# Designing an antibody Fv against a Paramecium HNH homing endonuclease

Target sequence: MSENNINSNHNNITHQHHQNQRRSPSPYNPRRFDKLAREECWNNAQIMEGRNPDRWRLDAVGNPVCKALNACRGPLCYQFDHIVPYSKGGESISKNCQLLQSFVNIYKSNKENISKDELKQVSPQLNFTSEVFDAIEYAIYG

Starting Fv (VH and VL, each numbered sequentially): VH: QVQLQESGPGLVAPSQSLSITCTVSGFSLTDYSVNWVRQPPGKGLEWLGMIYDEGSEDYNSALKSRLSISKDNSKSQVFLKMNSLHTDDTARYYCARADRLISDYWGQGTTLTVSS VL: DIVLTQSPASLSASVGETVTITCRASGNVIKLLAWYQQKQGKSPQLLVYYASNLADGVPSRFSGSGSGTQYSLKINSLQPEDFGSYYCQHFFLAPHTFGGGTKLEIK

Structure prediction before any mutation:
């Protein structure tokens, strides 16, 4: 049984067990992907060869992203992005979800009818060595 | 015992080139990266660049056009070369072992004076 | 380039006091930050890595903390051997810049 498949932002383990300690319930927002959809979206993204797939994935255009860096600003940060935009009738379900690196996501939201090839063109060209990824992983996950 | 030892020319005239050698022992250059750092007299530390264990390099943006870092894994040596020297390049030059980017062991440094 | 701003640039304190030195980054360095001590005439020595981990042999009176753009080095119960200069360095995106340094003088 693999405990490394935890989809949450790393964690807390034992559990004071009880039921999940949720903060006050957020109002329903149909624009948001729910927890299950986000977990499936992550699990459907391309695996980054040689890296733990519960911590690292490639986004929809091939950029490396780190699971703990959701919704931040930086070259390894990512968003859960609607493949068909919500404003154009896209639903917030896993079938309509992709990972997209945060700068690329901002660029896409500023454009109408942008192609995947153009998104690749504006991606940060990070040439991190394995040592850099190891350092980042250690700093984030311990 | 991890050790790093810098050796260089000591005194160089302006417009000439610098070559400093970092000789390491107690670890393999195929397992660890090496940083180069300098410190002008009475001033702070300045990162110059590094060579990764797999052989790629990163450089200080302001100095990149004048710097070259290379290594010979079999001789346990890392080389820093800098062209077109100015008197502002007068400093103590250090090499340091990087363990997942952390400079955990430092050489004692070697002083370069650029003077006519 | 990410710039690290250390403060204060210098400070005087007595043996036994507690001091805090700060390092502010111009961009998020995601805890890829280290603290070094440099005594007069010596090479720098690693104190803290990845923001909060003490290097081997460093006394427990030293501690690092912070995340994002704000980091601190705290020295409890200053000892005479703690005077010297302190530098932060990040290593998230090249160049791996240092802060400007903090000179700690013992009164």
């Amino acid at each position: 049984m693999s405990e490394n498949n935890i989809n949450s932002n790393h964690n807390n383990i034992t559990h004071q067990h009880h039921q999940n300690q949720r903060r006050s319930p957020s109002p329903y927002n149909p624009r948001r992907f729910d927890k299950l959809a986000r977990e499936e979206c992550w699990n459907n993204a391309q695996i980054m060869e040689g890296r733990n797939p519960d911590r690292w994935r490639l986004d929809a255009v091939g950029n490396p992203v780190c699971k703990a860096l959701n919704a931040c600003r930086g070259p390894l940060c990512y968003q859960f992005d609607h493949i068909v935009p919500y404003s154009k009738g896209g639903e917030s379900i896993s079938k309509n979800c992709q990972l997209l690196q945060s700068f690329v996501n901002i660029y896409k939201s500023n454009k109408e009818n942008i192609s995947k090839d153009e998104l690749k063109q504006v991606s940060p060209q990070l040439n991190f060595t394995s040592e850099v990824f190891d350092a980042i992983e250690y700093a984030i996950y311990g | 015992q991890v050790q790093l030892q810098e050796s260089g020319p000591g005194l160089v005239a302006p417009s000439q080139s610098l070559s400093i050698t970092c000789t390491v022992s107690g670890f393999s250059l195929t397992d660890y990266s090496v940083n180069w750092v300098r410190q002008p007299p009475g001033k702070g530390l300045e990162w110059l660049g590094m060579i990764y264990d797999e052989g790629s390099e990163d450089y200080n943006s302001a100095l990149k056009s004048r710097l070259s870092i290379s290594k010979d894994n079999s001789k346990s040596q890392v080389f820093l070369k800098m062209n077109s020297l100015h008197t502002d390049d007068t400093a103590r030059y250090y090499c340091a072992r990087a363990d997942r980017l952390i400079s955990d062991y430092w050489g004692q440094g070697t002083t370069l004076t650029v003077s006519s | 380039d990410i710039v690290l701003t250390q403060s204060p640039a210098s400070l005087s304190a007595s043996v036994g006091e507690t001091v805090t030195i700060t390092c502010r980054a111009s961009g998020n360095v995601i805890k890829l930050l280290a603290w070094y001590q440099q005594k007069q005439g010596k090479s720098p020595q690693l104190l803290v890595y990845y923001a909060s981990n003490l290097a081997d042999g460093v006394p427990s009176r030293f501690s690092g903390s912070g995340s994002g753009t704000q980091y601190s080095l705290k020295i409890n119960s200053l000892q005479p051997e703690d005077f010297g200069s302190y530098y932060c360095q990040h290593f998230f995106l090249a160049p791996h810049t240092f802060g400007g340094g903090t000179k700690l003088e013992i009164k």

All structures and outcomes described here came from computed predictions, not from experiments.

## 1. VH Leu101Tyr

Carrying VH Leu101Tyr, the candidate was probably a weaker binder than its parent, the starting Fv. The mutation replaced an aliphatic side chain in CDR-H3 with a larger aromatic one bearing a hydroxyl. Neither version could be placed reliably on the target, so no contact explained the decline. Leu101 was retained.

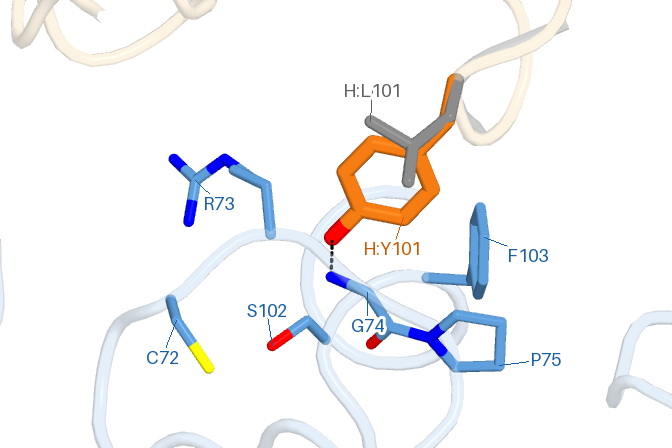
VH Leu101Tyr, with the old binder laid onto the new pose, shows the old side chain in gray, the new one in orange and target residues, including Arg73, Pro75 and Phe103, in blue. Each close-up shows one of several predicted models, with close polar atoms joined by dashes; some don't hold up in repeat predictions, and the text doesn't count them.

## 2. VH Tyr52Arg, VH Ala98Leu and VL Asn53Ser

By the model's reckoning, the candidate with VH Tyr52Arg, VH Ala98Leu and VL Asn53Ser bound more weakly than the parent. These mutations exchanged a ring for a positive charge in CDR-H2, added bulk in CDR-H3 and shortened a polar side chain in CDR-L2. The binding orientation remained uncertain, and the loss could not be assigned to any one change. None was kept.

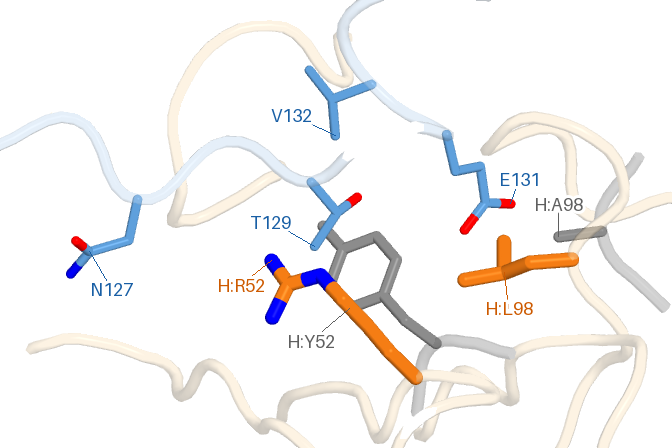
VH Tyr52Arg and VH Ala98Leu are shown with target Asn127, Thr129, Glu131 and Val132.

## 3. VH Arg100Val, VH Leu101Glu and VL Tyr49His

With VH Arg100Val, VH Leu101Glu and VL Tyr49His in place, predicted binding was worse. The first two mutations made CDR-H3 more acidic by removing a positive charge and adding a negative one, while the third put a smaller ring in the VL framework. Again there was no dependable model of the complex from which to read a cause, and the parent was unchanged.

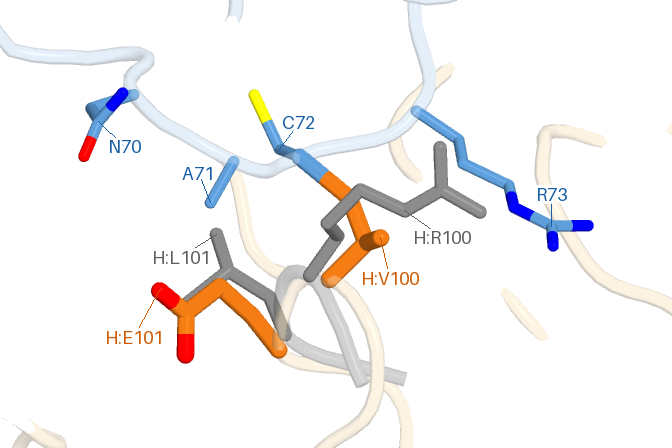
VH Arg100Val and VH Leu101Glu are shown with target Asn70, Ala71, Cys72 and Arg73, the old binder laid onto the new pose.

## 4. VH Tyr52Asp

When VH Tyr52Asp was introduced into the parent, predicted binding declined. The complex was poorly defined before and after, leaving no contacts to compare. Both candidates with a charge at this CDR-H2 position had now lost ground, which suggested that an uncharged or aromatic side chain suited it better, although only this candidate isolated the position. Tyr52 stayed.

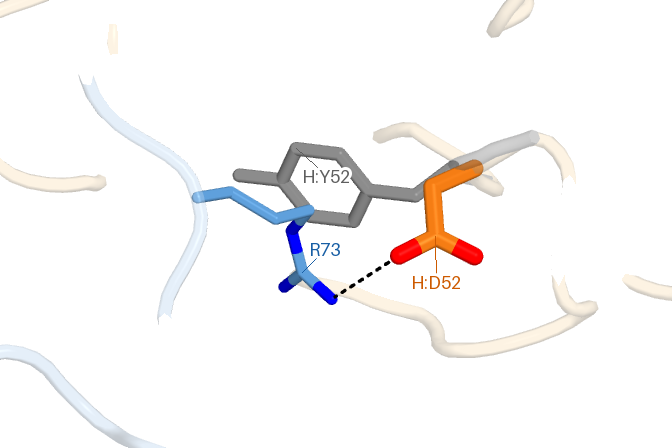
VH Tyr52Asp is shown with target Arg73, the old binder laid onto the new pose.

## 5. VL Phe91Ile

Carrying VL Phe91Ile, the candidate was probably a stronger binder, and it became the parent. The Fv now settled into a defined position, with CDR-H3, CDR-L2 and CDR-L3 against the target's helical stretch from Glu131 to Ala139 and nearby loops.

Ile91 itself, in CDR-L3, made no persistent contact with the target. Its effect was therefore presumably indirect: a smaller, branched side chain may have let the neighboring binder loops adopt a more suitable shape.

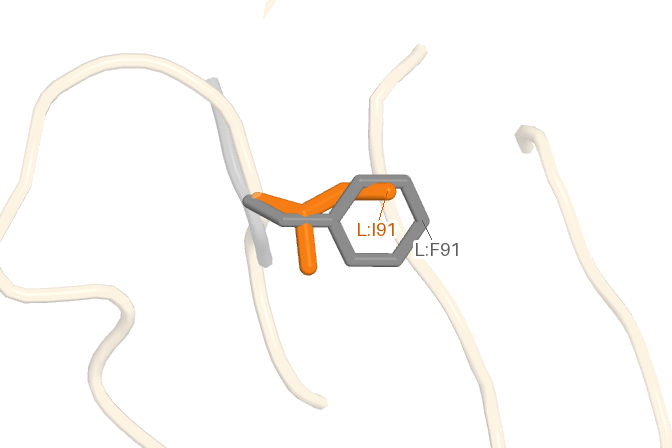
VL Phe91Ile is shown alone, with no target residue close enough to be drawn.

## 6. VH Asp53Ile, VH Arg100Tyr and VL Phe92Trp

The model judged the candidate with VH Asp53Ile, VH Arg100Tyr and VL Phe92Trp a far weaker binder. In the parent, VH Asp53 in CDR-H2 lay close to the like charge of target Glu131. VH Arg100 hydrogen-bonded through its backbone to Glu131 and rested against Asp134 and Ala135. VL Phe92 in CDR-L3 nestled among target Pro75, Leu76, Phe128 and Ile136.

The candidate no longer had a well-defined position. Larger rings at VH 100 or VL 92 may have crowded the interface and outweighed any relief of charge repulsion, but the effects could not be separated. All three mutations were discarded.

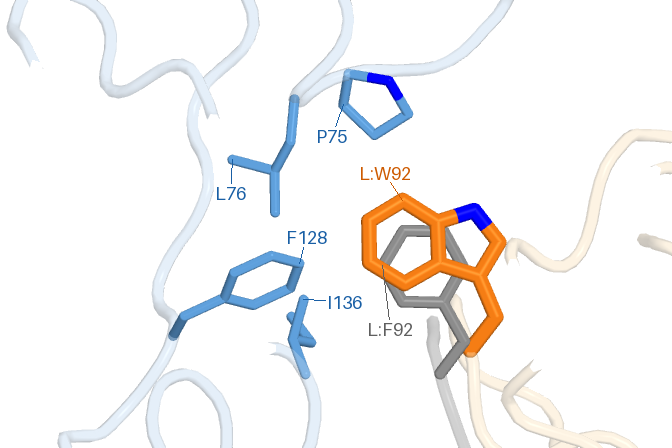
VL Phe92Trp is shown with target Pro75, Leu76, Phe128 and Ile136.

## 7. VL Tyr50Ser

With VL Tyr50Ser in place, the Fv was expected to bind far worse. The CDR-L2 tyrosine had lain across target Ala135, Tyr138 and Ala139, and with serine the Fv could not be confidently positioned. Alanines leave a shallow, nonpolar face on a helix that a broad ring can cover, and serine was probably too small and polar to do so. Tyr50 was retained.

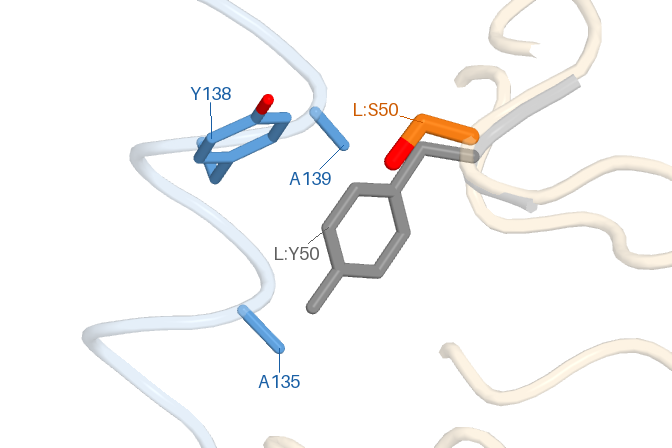
VL Tyr50Ser is shown with target Ala135, Tyr138 and Ala139, the variant laid onto the earlier design's pose.

## 8. VH Asp53Arg

When VH Asp53Arg was introduced, predicted binding improved. Where aspartate had brought a negative charge near target Glu131, arginine lay against Glu131 and formed a salt bridge with Asp134. Turning repulsion into attraction was the likely source of the gain.

Elsewhere, VL Asn28 gained a hydrogen bond to the backbone of target Arg73, while VH Arg100 and Leu101 lost their backbone hydrogen bonds to Glu131. The candidate became the parent.

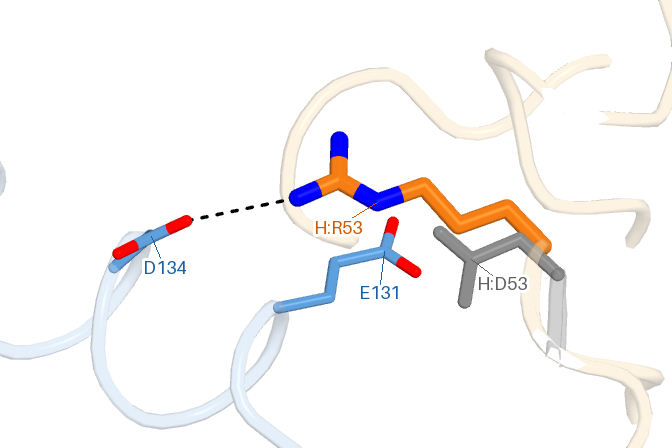
VH Asp53Arg is shown with target Glu131 and Asp134.

## 9. VH Asp31Ser

Carrying VH Asp31Ser, the candidate probably bound about as well as the parent. Neither side chain at this CDR-H1 position touched the target consistently. VH Arg100 regained its backbone hydrogen bond to target Glu131, and VH Leu101 came to rest against that residue, but without a clear net benefit. Removing an acid evidently mattered little where it did not face the target, and the mutation was not kept.

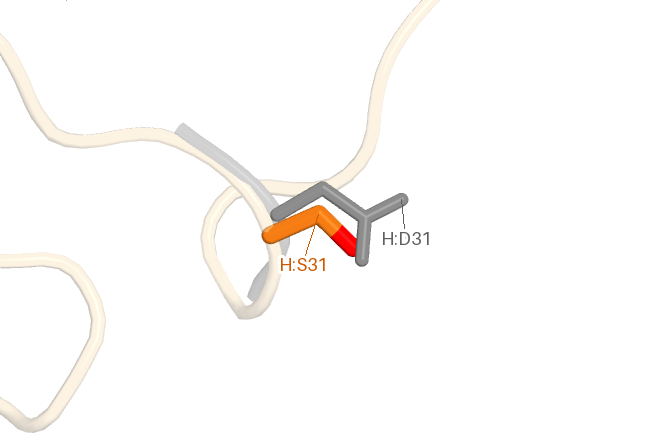
VH Asp31Ser is shown alone, as no target residue lies near enough to be drawn.

## 10. VH Tyr52Phe, VH Arg100Leu and VL Asn28Asp

By the model's reckoning, VH Tyr52Phe, VH Arg100Leu and VL Asn28Asp together made a stronger binder. VH Phe52 preserved tyrosine's contacts with target Thr129 and Val132, so the hydroxyl appeared dispensable. VH Leu100 kept the contact with Ala135, a suitable partner for a nonpolar side chain, and made a backbone hydrogen bond to Glu131.

In CDR-L1, VL Asp28 only grazed target Arg73, giving up the hydrogen bond that asparagine had made to its backbone. VH Glu54 also eased away from Thr129. No single mutation could be credited, and all three passed into the new parent.

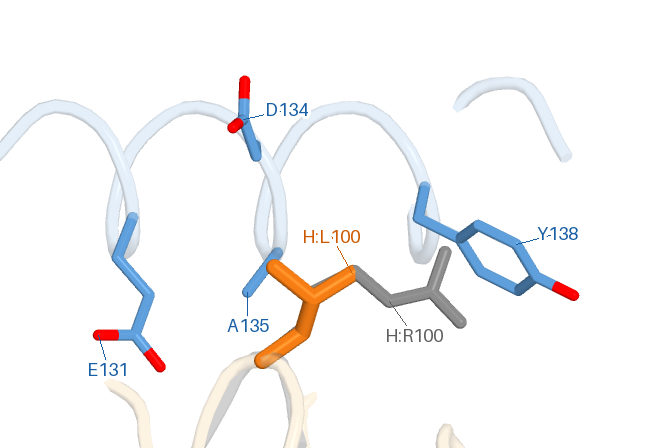
VH Arg100Leu is shown with target Glu131, Asp134, Ala135 and Tyr138.

## 11. VH Ser56Arg

With VH Ser56Arg in place, predicted binding was about the same. The CDR-H2 serine had only brushed target Thr129, whereas arginine lay against it and hydrogen-bonded to the backbone of Asn127. The cost of ordering and desolvating a long, charged side chain may have offset these added contacts. Ser56 stayed.

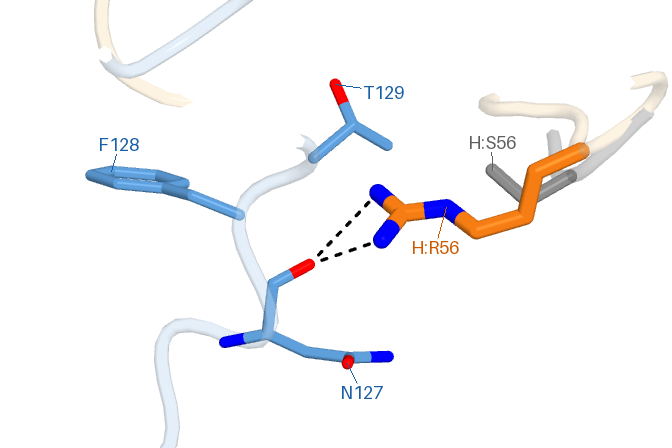
VH Ser56Arg is shown with target Asn127, Phe128 and Thr129.

## 12. VH Glu54Leu

When VH Glu54Leu was introduced, modelled binding declined. The CDR-H2 glutamate had made only a glancing contact with target Thr129, and leucine made no lasting contact at all. So small a difference did not readily explain the result, though a hydrophobic side chain with nothing to cover may have been a liability. Glu54 was retained.

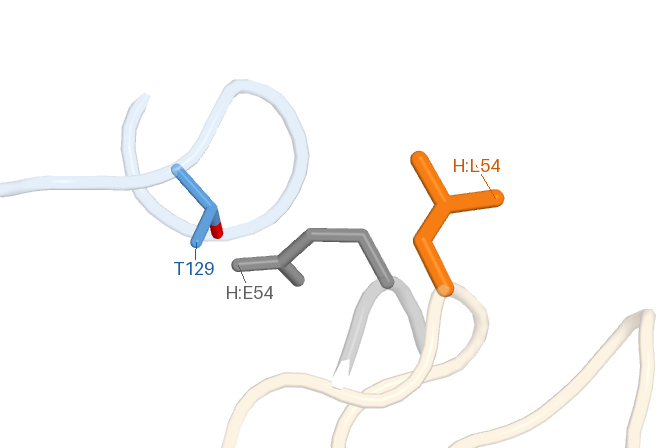
VH Glu54Leu is shown with target Thr129.

## 13. VH Leu100Phe, VL Tyr50Phe and VL Phe92Ile

Carrying VH Leu100Phe, VL Tyr50Phe and VL Phe92Ile, the candidate was probably a far weaker binder. In the parent, VH Leu100 had engaged target Glu131 and Ala135, VL Tyr50 had covered Ala135, Tyr138 and Ala139, and VL Phe92 had sat among Pro75, Leu76, Phe128 and Ile136. After the mutations, the complex had no reliable arrangement.

All three replacements were hydrophobic, which suggested that hydrophobicity alone was insufficient. Added bulk at VH 100, the missing hydroxyl at VL 50 or the lost ring at VL 92 could each have contributed. None was kept.

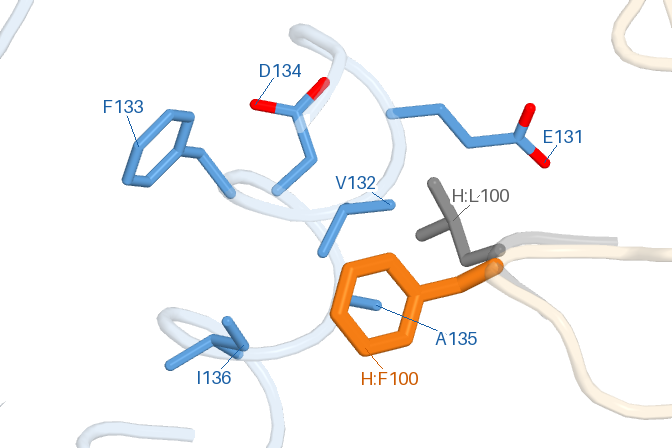
VH Leu100Phe is shown with target Glu131 through Ile136, the variant laid onto the earlier design's pose.

## 14. VL Leu93Glu

The model rated the VL Leu93Glu candidate a far weaker binder. The CDR-L3 leucine had fitted against target Pro75 and Phe128, while glutamate scarcely reached Pro75. Neighboring VL Phe92 also lost its contacts with Leu76, Phe128 and Ile136. A carboxylate is costly to bury against nonpolar residues, and it probably drew this part of the loop away from the target. Leu93 was retained.

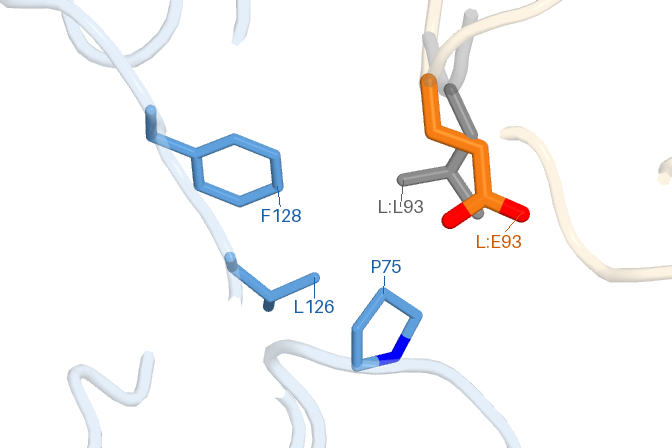
VL Leu93Glu is shown with target Pro75, Leu126 and Phe128.

## The final design

Candidate 10 was the best overall. It carried VH Tyr52Phe, Asp53Arg and Arg100Leu, together with VL Asn28Asp and Phe91Ile. It was predicted to bind far better than the starting Fv, although its modelled interface was only moderately certain.

Final Fv: VH: QVQLQESGPGLVAPSQSLSITCTVSGFSLTDYSVNWVRQPPGKGLEWLGMIFREGSEDYNSALKSRLSISKDNSKSQVFLKMNSLHTDDTARYYCARADLLISDYWGQGTTLTVSS VL: DIVLTQSPASLSASVGETVTITCRASGDVIKLLAWYQQKQGKSPQLLVYYASNLADGVPSRFSGSGSGTQYSLKINSLQPEDFGSYYCQHIFLAPHTFGGGTKLEIK

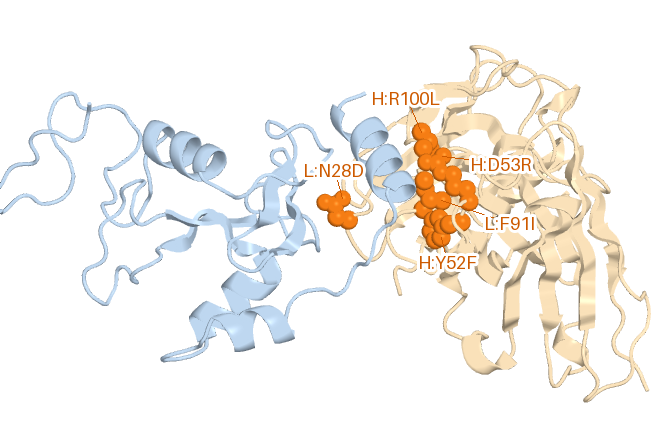
The whole final complex is shown with the target in pale blue, the binder in pale orange and side chains that differ from the start as orange spheres.

## What the target wants from a binder

The predictions favored nonpolar coverage of the target helix and its adjoining loops. VL Phe92 and Leu93 supplied a ring and an aliphatic side chain against Pro75 and Phe128, with Phe92 also reaching Leu76 and Ile136. VL Tyr50 laid a broad ring over Ala135, Tyr138 and Ala139. VL Ile30 met Leu69 and Ile136, and VL Leu32 met Ala135, Ile136 and Ala139, though neither position was varied. VH Phe52 covered Thr129 and Val132, while VH Leu100 and Leu101 lay against Ala135. Behind these contacts, isoleucine was preferred to phenylalanine at VL 91.

At the target's acidic Glu131 and Asp134, the predictions favored a positive charge and hydrogen-bond donors. VH Arg53 formed a salt bridge, with Glu131 in the final model, and VH Ser33 and the backbone of VH Leu100 hydrogen-bonded to the same glutamate.

The predictions disfavored an acid at VH 52, VH 53 or VL 93, serine at VL 50, leucine at VH 54 and, before a pose had emerged, tyrosine at VH 101. Rings at VH 100 and replacements of VL Phe92 also fared badly, but were tested only alongside other mutations.